# Mutating an antibody Fv against holo-[acyl-carrier-protein] synthase

The target is holo-[acyl-carrier-protein] synthase from Bacillales.

Target sequence: MIYGIGHDVLEISRMAHILAGKYADAFLNRVLTPAERELAVERKGRLAEFVAGRFAAKEAITKAFGCGIGQIIGFSDMEILPEPGGKPVVYLSSSAWDRLRLPNTGDSNYSIHLSITHQPNIASAFVIVEYKET

Starting Fv, numbered sequentially along each chain: VH: EVQLVQSGAEVKKPGESLKISCKGSGYKFTHYVIGWVRQMPGKGLEWMGLIRIINSRIEYSPSFQGQVTISADKSITTAYLQWSSLKASDTAMYYCARTEQPRWYHMDSWGQGTLVTVSS VL: DIVMTQTPLSSPVTLGQPASISCRSSQSLSPSLQQNLFSWLQQRPGQPPRLLIYEVSKRASGVPDRFSGSGAGTDFTLKISRVEAEDVGVYYCMQVRRGIYTFGGGTKVEIK

The two are predicted to dock like this:
Amino acid sequence: MIYGIGHDVLEISRMAHILAGKYADAFLNRVLTPAERELAVERKGRLAEFVAGRFAAKEAITKAFGCGIGQIIGFSDMEILPEPGGKPVVYLSSSAWDRLRLPNTGDSNYSIHLSITHQPNIASAFVIVEYKET
Amino acid sequence: EVQLVQSGAEVKKPGESLKISCKGSGYKFTHYVIGWVRQMPGKGLEWMGLIRIINSRIEYSPSFQGQVTISADKSITTAYLQWSSLKASDTAMYYCARTEQPRWYHMDSWGQGTLVTVSS
Amino acid sequence: DIVMTQTPLSSPVTLGQPASISCRSSQSLSPSLQQNLFSWLQQRPGQPPRLLIYEVSKRASGVPDRFSGSGAGTDFTLKISRVEAEDVGVYYCMQVRRGIYTFGGGTKVEIK
Repeated sequence: MIYGIGHDVLEISRMAHILAGKYADAFLNRVLTPAERELAVERKGRLAEFVAGRFAAKEAITKAFGCGIGQIIGFSDMEILPEPGGKPVVYLSSSAWDRLRLPNTGDSNYSIHLSITHQPNIASAFVIVEYKET
Repeated sequence: EVQLVQSGAEVKKPGESLKISCKGSGYKFTHYVIGWVRQMPGKGLEWMGLIRIINSRIEYSPSFQGQVTISADKSITTAYLQWSSLKASDTAMYYCARTEQPRWYHMDSWGQGTLVTVSS
Repeated sequence: DIVMTQTPLSSPVTLGQPASISCRSSQSLSPSLQQNLFSWLQQRPGQPPRLLIYEVSKRASGVPDRFSGSGAGTDFTLKISRVEAEDVGVYYCMQVRRGIYTFGGGTKVEIK
């Protein structure tokens, strides 16, 4: 059963502008987890594209849960890492799961599915949160 | 109170199989990561690998890839470390530890350890 | 492959005197990665390891303020301002890089 759907679209040039400014490091530290920042180093020629995709993905995740990025789910509560072959996998912190207070008792009935697409100037992320009765 | 309780000491012969356990309590087991650490007699700590309980994704240290199997059973809040064929060089203390990735990566709670002795 | 080199291997210390333990990583991390990915562990005799310092300099719950951590780049330091009898044990540095956990070789602190 679909619990929620989230989508976000972001201009990559907007990220490029932020990353060229004096607050770039503070922004990266706020938006990306340590493991994501390691991936960002590997993508140095496409940093703005990478960050735009992750930002859009994190916005889409919180939209799918029906909240915004904030006190319930913060940037550091979400980590998006590739599997072998490049498929993005979403990891949500236990603290964020607790704060969501989802209607379920004691097991992992929720799955987060994510797709990220880039155009030359646009990043787009689409999220489905799936709920499965056990 | 967060607890990781490991199975008791094992004495085995080379070639035998073994599965040791780490039972978590006092927290929501499925939302955390369990890692395994080896300490050979008189030696330091070696990271063996981890399992992300929520989706059963496993990552092994390159040194231990193919040497052990990490698994978990969510229904009894237990993680496992398993050998199909023990060697004398597997004699060591084995610890489990948990972490709340992605929020942090440090190991904030440790099991008491399981001593495994493999001798002819 | 990251190598974590600790010095000294053994640190005999008179009670009440300071101790300093160094850990050098074979690879540098960015300052923000270092803060989230570098820790110190304490292992008292006959006990499992316990978290002492995380994010380079933050003390874990229940850790006395005589313990402090610092460092940047490839070089990290754990200091004990006044060694007490319960501080006897082996101290390990630890870092996480690309999902891989690496420990230092350990430093034994003992009372002379």

All structures and binding outcomes here are computed predictions, not measurements.

## The CDR-L1 loop and heavy position 100

The first mutant combines heavy E100N with light S32Y. Heavy Glu100 hydrogen-bonds to target Ser94 and Ser95, and light Ser32 to target Asn29. Predicted binding is weaker than for the starting design. No reliable pose emerges, so the loss of these bonds is only a possible cause.

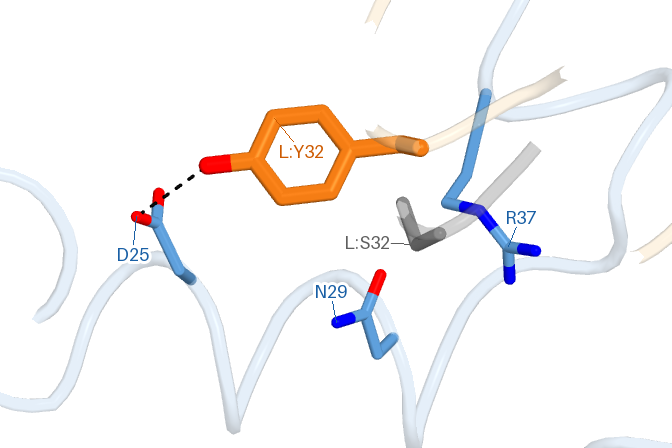
Light S32Y near target Asp25, Asn29 and Arg37, with the old side chain gray, the new one orange and target residues blue. Only one of the repeated predictions is pictured each time, with dashes for its possible hydrogen bonds; the description keeps to bonds found in a majority of the models.

Light L37F enlarges a leucine that rests against target Pro34. The modelled interaction gets weaker. The mutant cannot be placed with confidence, though a rigid ring may fit this spot less well than leucine.

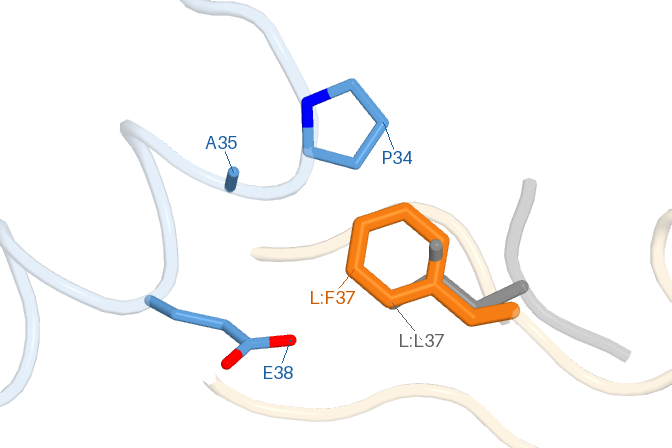
Light L37F beside target Pro34, Ala35 and Glu38.

Heavy E100L/light N36M replaces the glutamate bonded to target Ser94 and Ser95 and an asparagine lying against target Pro34. The pair is predicted to be severely damaging. The binding mode is uncertain; leucine cannot make side-chain hydrogen bonds, but either mutation could be responsible.

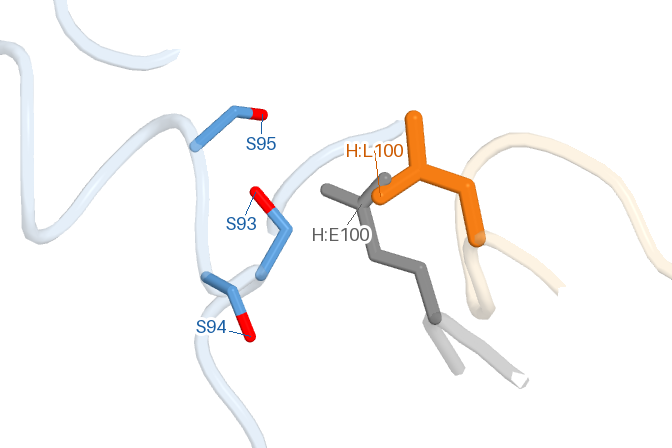
Heavy E100L with target Ser93, Ser94 and Ser95.

Light P31F/L33I alters a proline with no steady target contact and a leucine touching target Pro34, Arg37 and Glu38. This mutant is predicted to bind more tightly and becomes the best design so far. Light Phe31 lies against target Arg37 and Val41, while light Ile33 only grazes that arginine. The new aromatic packing on the helix plausibly outweighs lost contacts, including some from the heavy chain, although neither mutation is tested alone.

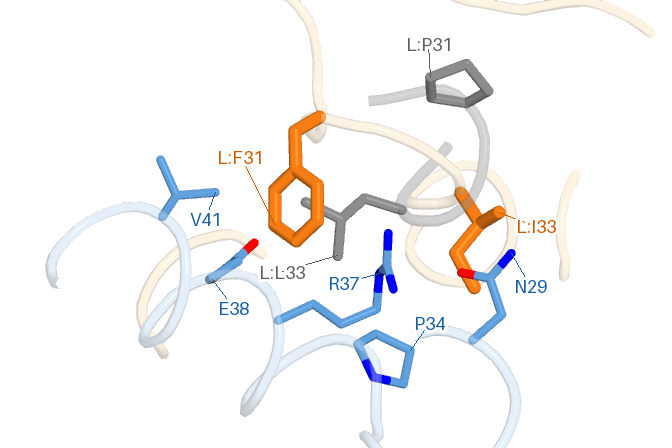
Light P31F/L33I with target Asn29, Pro34, Arg37, Glu38 and Val41.

## The CDR-H1 and CDR-H2 loops

Heavy H31R replaces a histidine that hydrogen-bonds to target Ser94 and touches Trp97. Predicted binding is much stronger, and the mutation is carried forward. Arginine keeps those contacts, adds a bond to the target Ser94 backbone and forms salt bridges with target Asp98 and Asp107. Its length and positive charge appear well matched to this acidic patch.

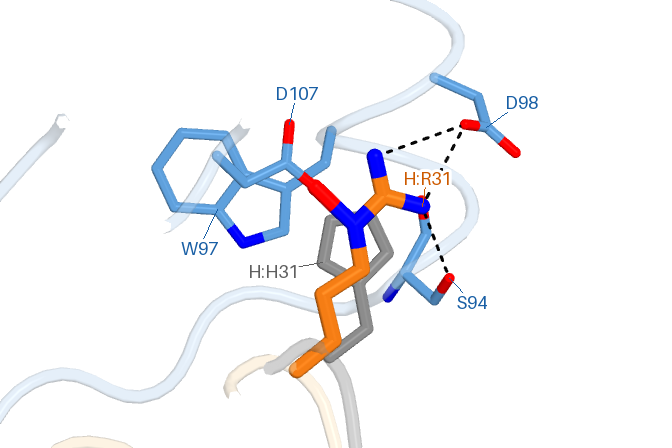
Heavy H31R with target Ser94, Trp97, Asp98 and Asp107.

Heavy K28T/I54Q changes a lysine that grazes target Asp107 and an isoleucine resting on target Tyr91. The modelled interaction gets stronger, and both mutations join the best design so far. Heavy Thr28 only brushes the target loop from Thr105 to Asp107, whereas heavy Gln54 stays on target Tyr91 and hydrogen-bonds to the Val90 backbone. An amide suits an exposed strand backbone, which may explain the gain, but the two effects are not separated.

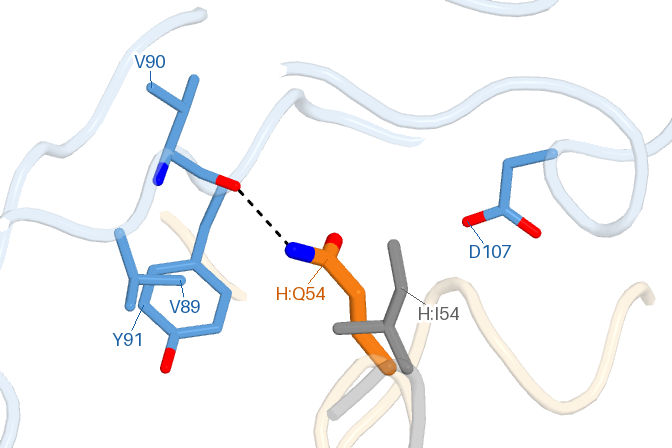
Heavy I54Q with target Val89, Val90, Tyr91 and Asp107.

## CDR-H3 and the surrounding loops

Heavy Q54R/R103Y exchanges that glutamine, on target Val90 and Tyr91, and an arginine bonded to target Ser76. The mutant is predicted to bind far more weakly. Heavy Arg54 turns to target Trp97, Asp107 and Tyr110, and heavy Tyr103 settles on target Pro34. Even a new salt bridge to target Asp107 apparently fails to replace the abandoned contacts.

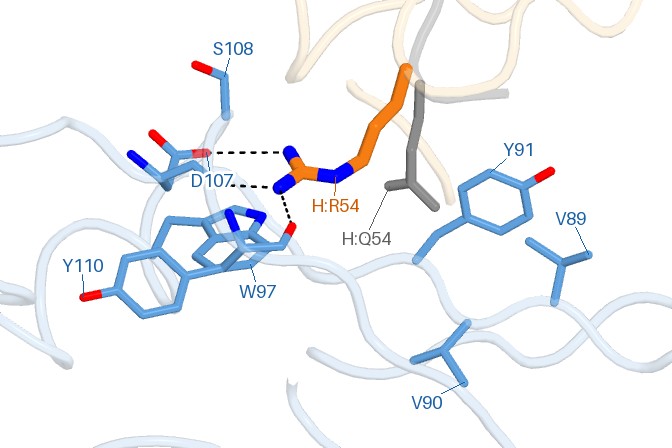
Heavy Q54R with target Val90, Tyr91, Trp97, Asp107 and Tyr110.

In heavy Q101H/R103N, the original glutamine bonds to target Glu79 and touches Tyr91, while the arginine bonds to target Ser76. Predicted binding is much weaker. Heavy His101 retains only the Tyr91 contact, and heavy Asn103 reaches target Thr33, Pro34 and the Ser76 backbone. Losing the Glu79 bond may matter, as may removing a positive charge near target Asp77, a change shared with the previous mutant.

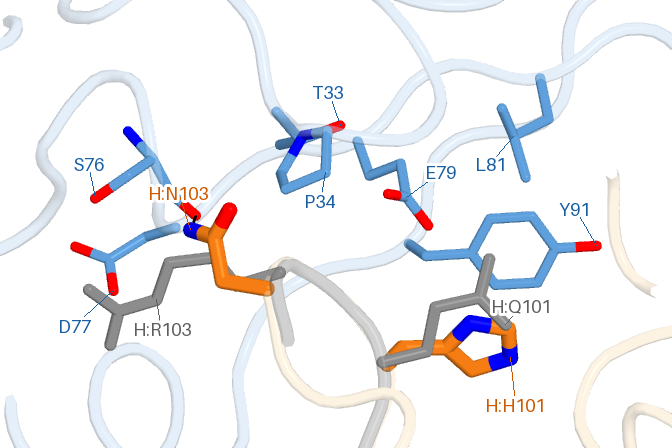
Heavy Q101H/R103N with target Thr33, Pro34, Ser76, Asp77, Glu79 and Tyr91.

Heavy R52Y/light F31W alters an arginine on target Tyr91 and the phenylalanine that now spans target Pro34, Arg37, Glu38 and Val41. The modelled interaction weakens. Heavy Tyr52 still meets target Tyr91, but light Trp31 keeps only Val41. The larger ring may sit less well along the helix, though the heavy mutation could also contribute.

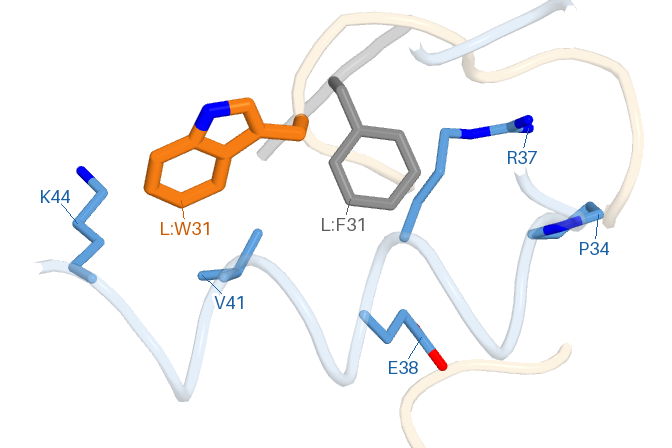
Light F31W with target Pro34, Arg37, Glu38 and Val41.

Heavy E100S shortens a glutamate that by now only skims target Ser93, Ser94 and Ser95. This mutation is predicted to be highly damaging. Serine makes no steady contact, the binder shifts, and heavy Arg31 loses its bond to the target Ser94 backbone. The glutamate may help position the loops, which would also fit the earlier mutants carrying asparagine or leucine here.

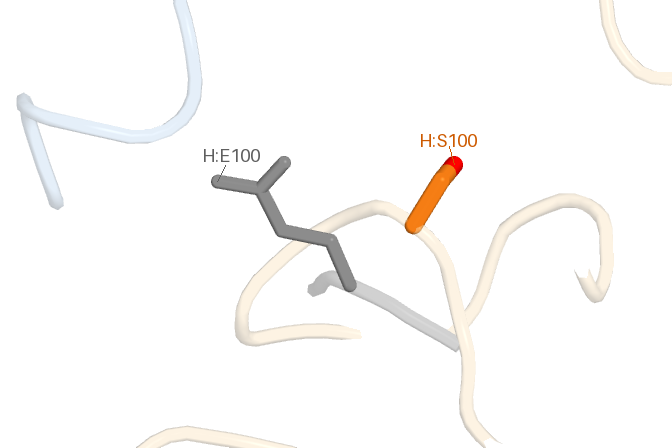
Heavy E100S, with the old binder superimposed on the new pose.

Heavy Y105I replaces a tyrosine that lies against target Ala35 and Glu79 and hydrogen-bonds to the latter. The mutant is predicted to bind more weakly. Isoleucine makes no lasting target contact, probably because it lacks both the ring's reach and its hydroxyl.

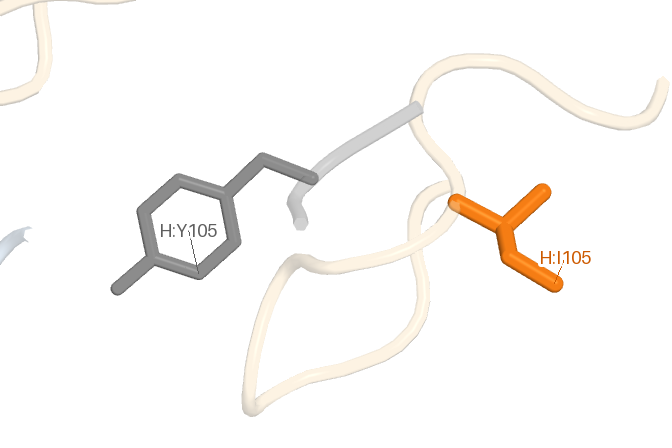
Heavy Y105I, with the old binder overlaid on the new pose.

Light I33T puts a hydroxyl where isoleucine now touches target Asn29. Predicted binding is weaker. Threonine keeps the contact and adds a hydrogen bond, while heavy Asn55 loses its packing against target Tyr91. The contacts do not clearly explain this result.

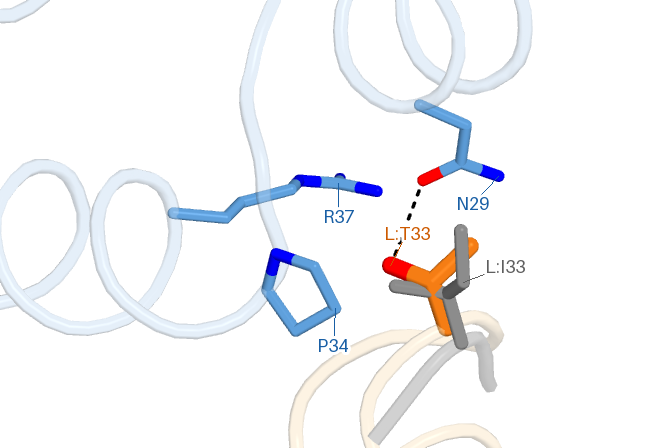
Light I33T with target Asn29, Pro34 and Arg37.

Heavy P102Y/light F31W changes a proline nestled among target Asp77, Glu79, Leu92 and Ser93, along with the phenylalanine covering target Pro34 to Val41. The modelled interaction gets much weaker. Heavy Tyr102 meets only target Ser93 and the Ser94 backbone, light Trp31 misses target Pro34, and heavy Arg31 loses its bonds to target Ser94. The bulky tyrosine may compete with that arginine, although its effect is not isolated.

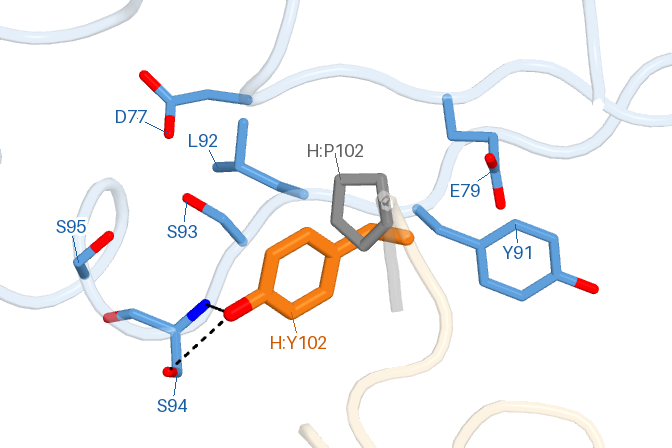
Heavy P102Y with target Asp77, Glu79, Leu92, Ser93 and Ser94.

Light S30G/R97K alters residues in marginal contact with target Val41 and Glu38, respectively. The combination is predicted to be damaging. Light Gly30 has no steady contact, light Lys97 remains marginal, and light Phe31 loses target Glu38. Glycine may loosen the loop that presents the phenylalanine, but the lysine cannot be excluded as a cause.

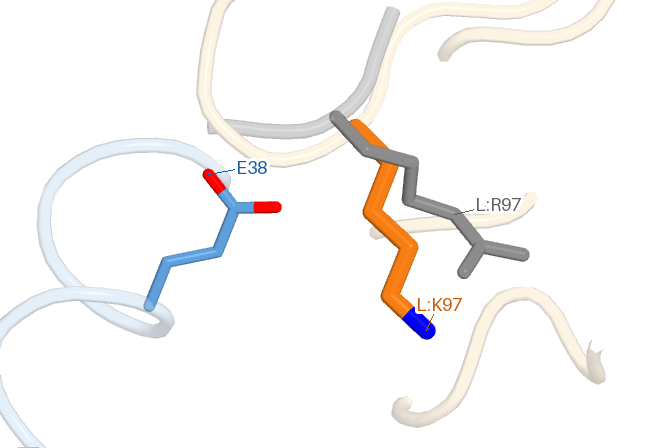
Light R97K beside target Glu38.

Heavy P102L/light S32A replaces the proline on target Asp77, Glu79, Leu92 and Ser93 and a serine that grazes target Asp25. Weaker binding is predicted. Heavy Leu102 gains target Met78 and Tyr91 but leaves Ser93, and heavy Tyr32 disengages from target Ser94. As with tyrosine at this position, extra bulk or the loss of proline's rigidity may disturb neighbouring contacts.

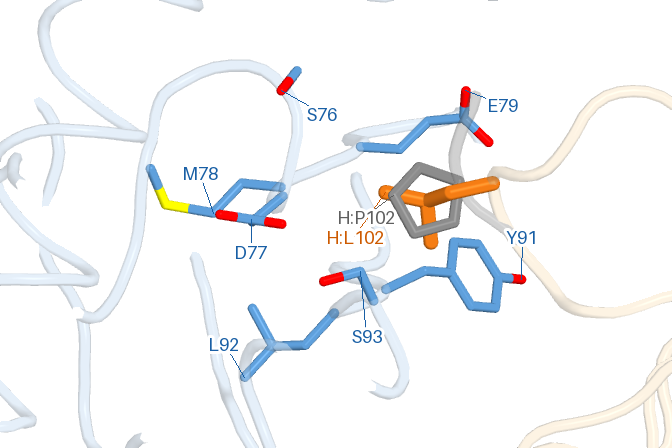
Heavy P102L with target Asp77, Met78, Glu79, Tyr91, Leu92 and Ser93.

## CDR-H1 and the helix around target Trp97

Heavy R31T replaces the arginine that bonds to target Ser94, rests on Trp97 and pairs with Asp98. Predicted binding is far weaker. Threonine still touches target Ser94 and Trp97 but makes neither the hydrogen bonds nor the salt bridge, suggesting that packing alone is insufficient here.

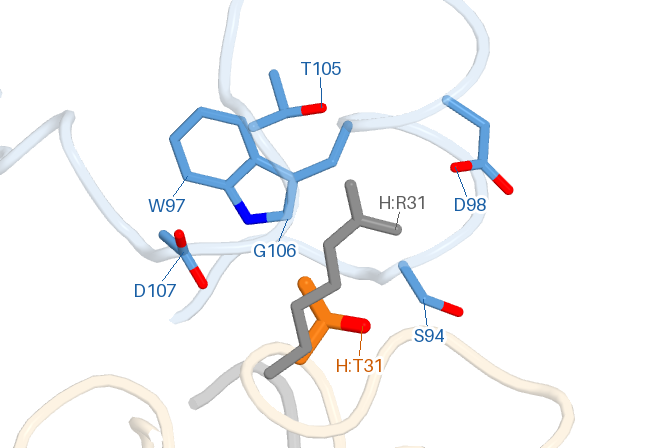
Heavy R31T with target Ser94, Trp97, Asp98 and Asp107.

Heavy R31E reverses the charge of the same arginine facing target Ser94, Trp97 and Asp98. The mutant is predicted to bind much more weakly. No dependable pose is obtained, but repulsion from target Asp98 is a reasonable inference.

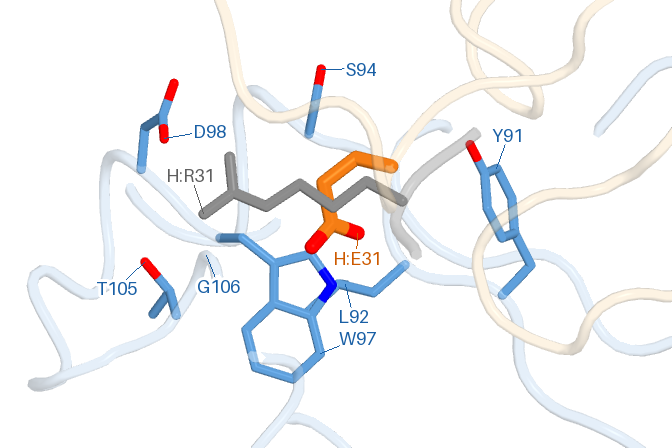
Heavy R31E with target Ser94, Trp97 and Asp98.

## The interface as a whole

The best design overall carries heavy K28T/H31R/I54Q and light P31F/L33I. Its predicted binding is much stronger than that of the starting design, and its interface is modelled with confidence.

Final sequence: VH: EVQLVQSGAEVKKPGESLKISCKGSGYTFTRYVIGWVRQMPGKGLEWMGLIRIQNSRIEYSPSFQGQVTISADKSITTAYLQWSSLKASDTAMYYCARTEQPRWYHMDSWGQGTLVTVSS VL: DIVMTQTPLSSPVTLGQPASISCRSSQSLSFSIQQNLFSWLQQRPGQPPRLLIYEVSKRASGVPDRFSGSGAGTDFTLKISRVEAEDVGVYYCMQVRRGIYTFGGGTKVEIK

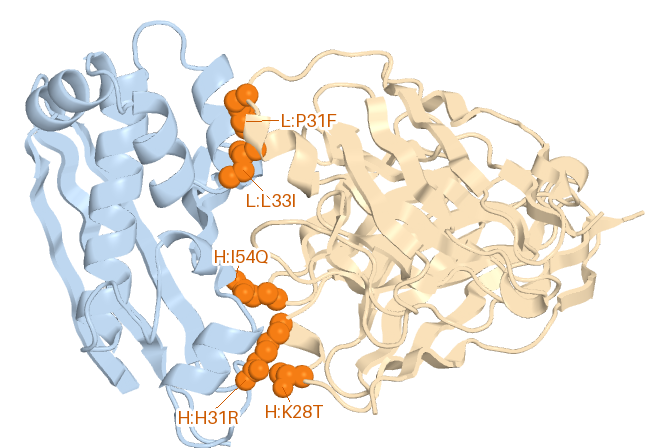
The final complex, with the target pale blue, the binder pale orange and side chains that differ from the start as orange spheres.

The predictions most clearly favor a long, positive hydrogen-bond donor at heavy position 31, where arginine engages target Ser94, Trp97 and Asp98. With evidence only from paired mutations, they also favor phenylalanine at light position 31, along the target helix from Pro34 to Val41, and a neutral amide at heavy position 54, beside target Val90 and Tyr91.

In CDR-H3, the predictions favor the original residues: heavy Glu100 as a likely support for the pose, compact Pro102 against the target, Gln101 and Tyr105 as hydrogen-bond donors to target Glu79, and heavy Arg103 at target Ser76. Aliphatic side chains are preferred at light positions 33 and 37.

The models argue against threonine or an acid at heavy position 31, tryptophan at light position 31, and added bulk at heavy position 102 or light position 37. On this target, a new hydrogen bond or salt bridge does not ensure stronger predicted binding, and a residue with little direct contact is not necessarily free to change.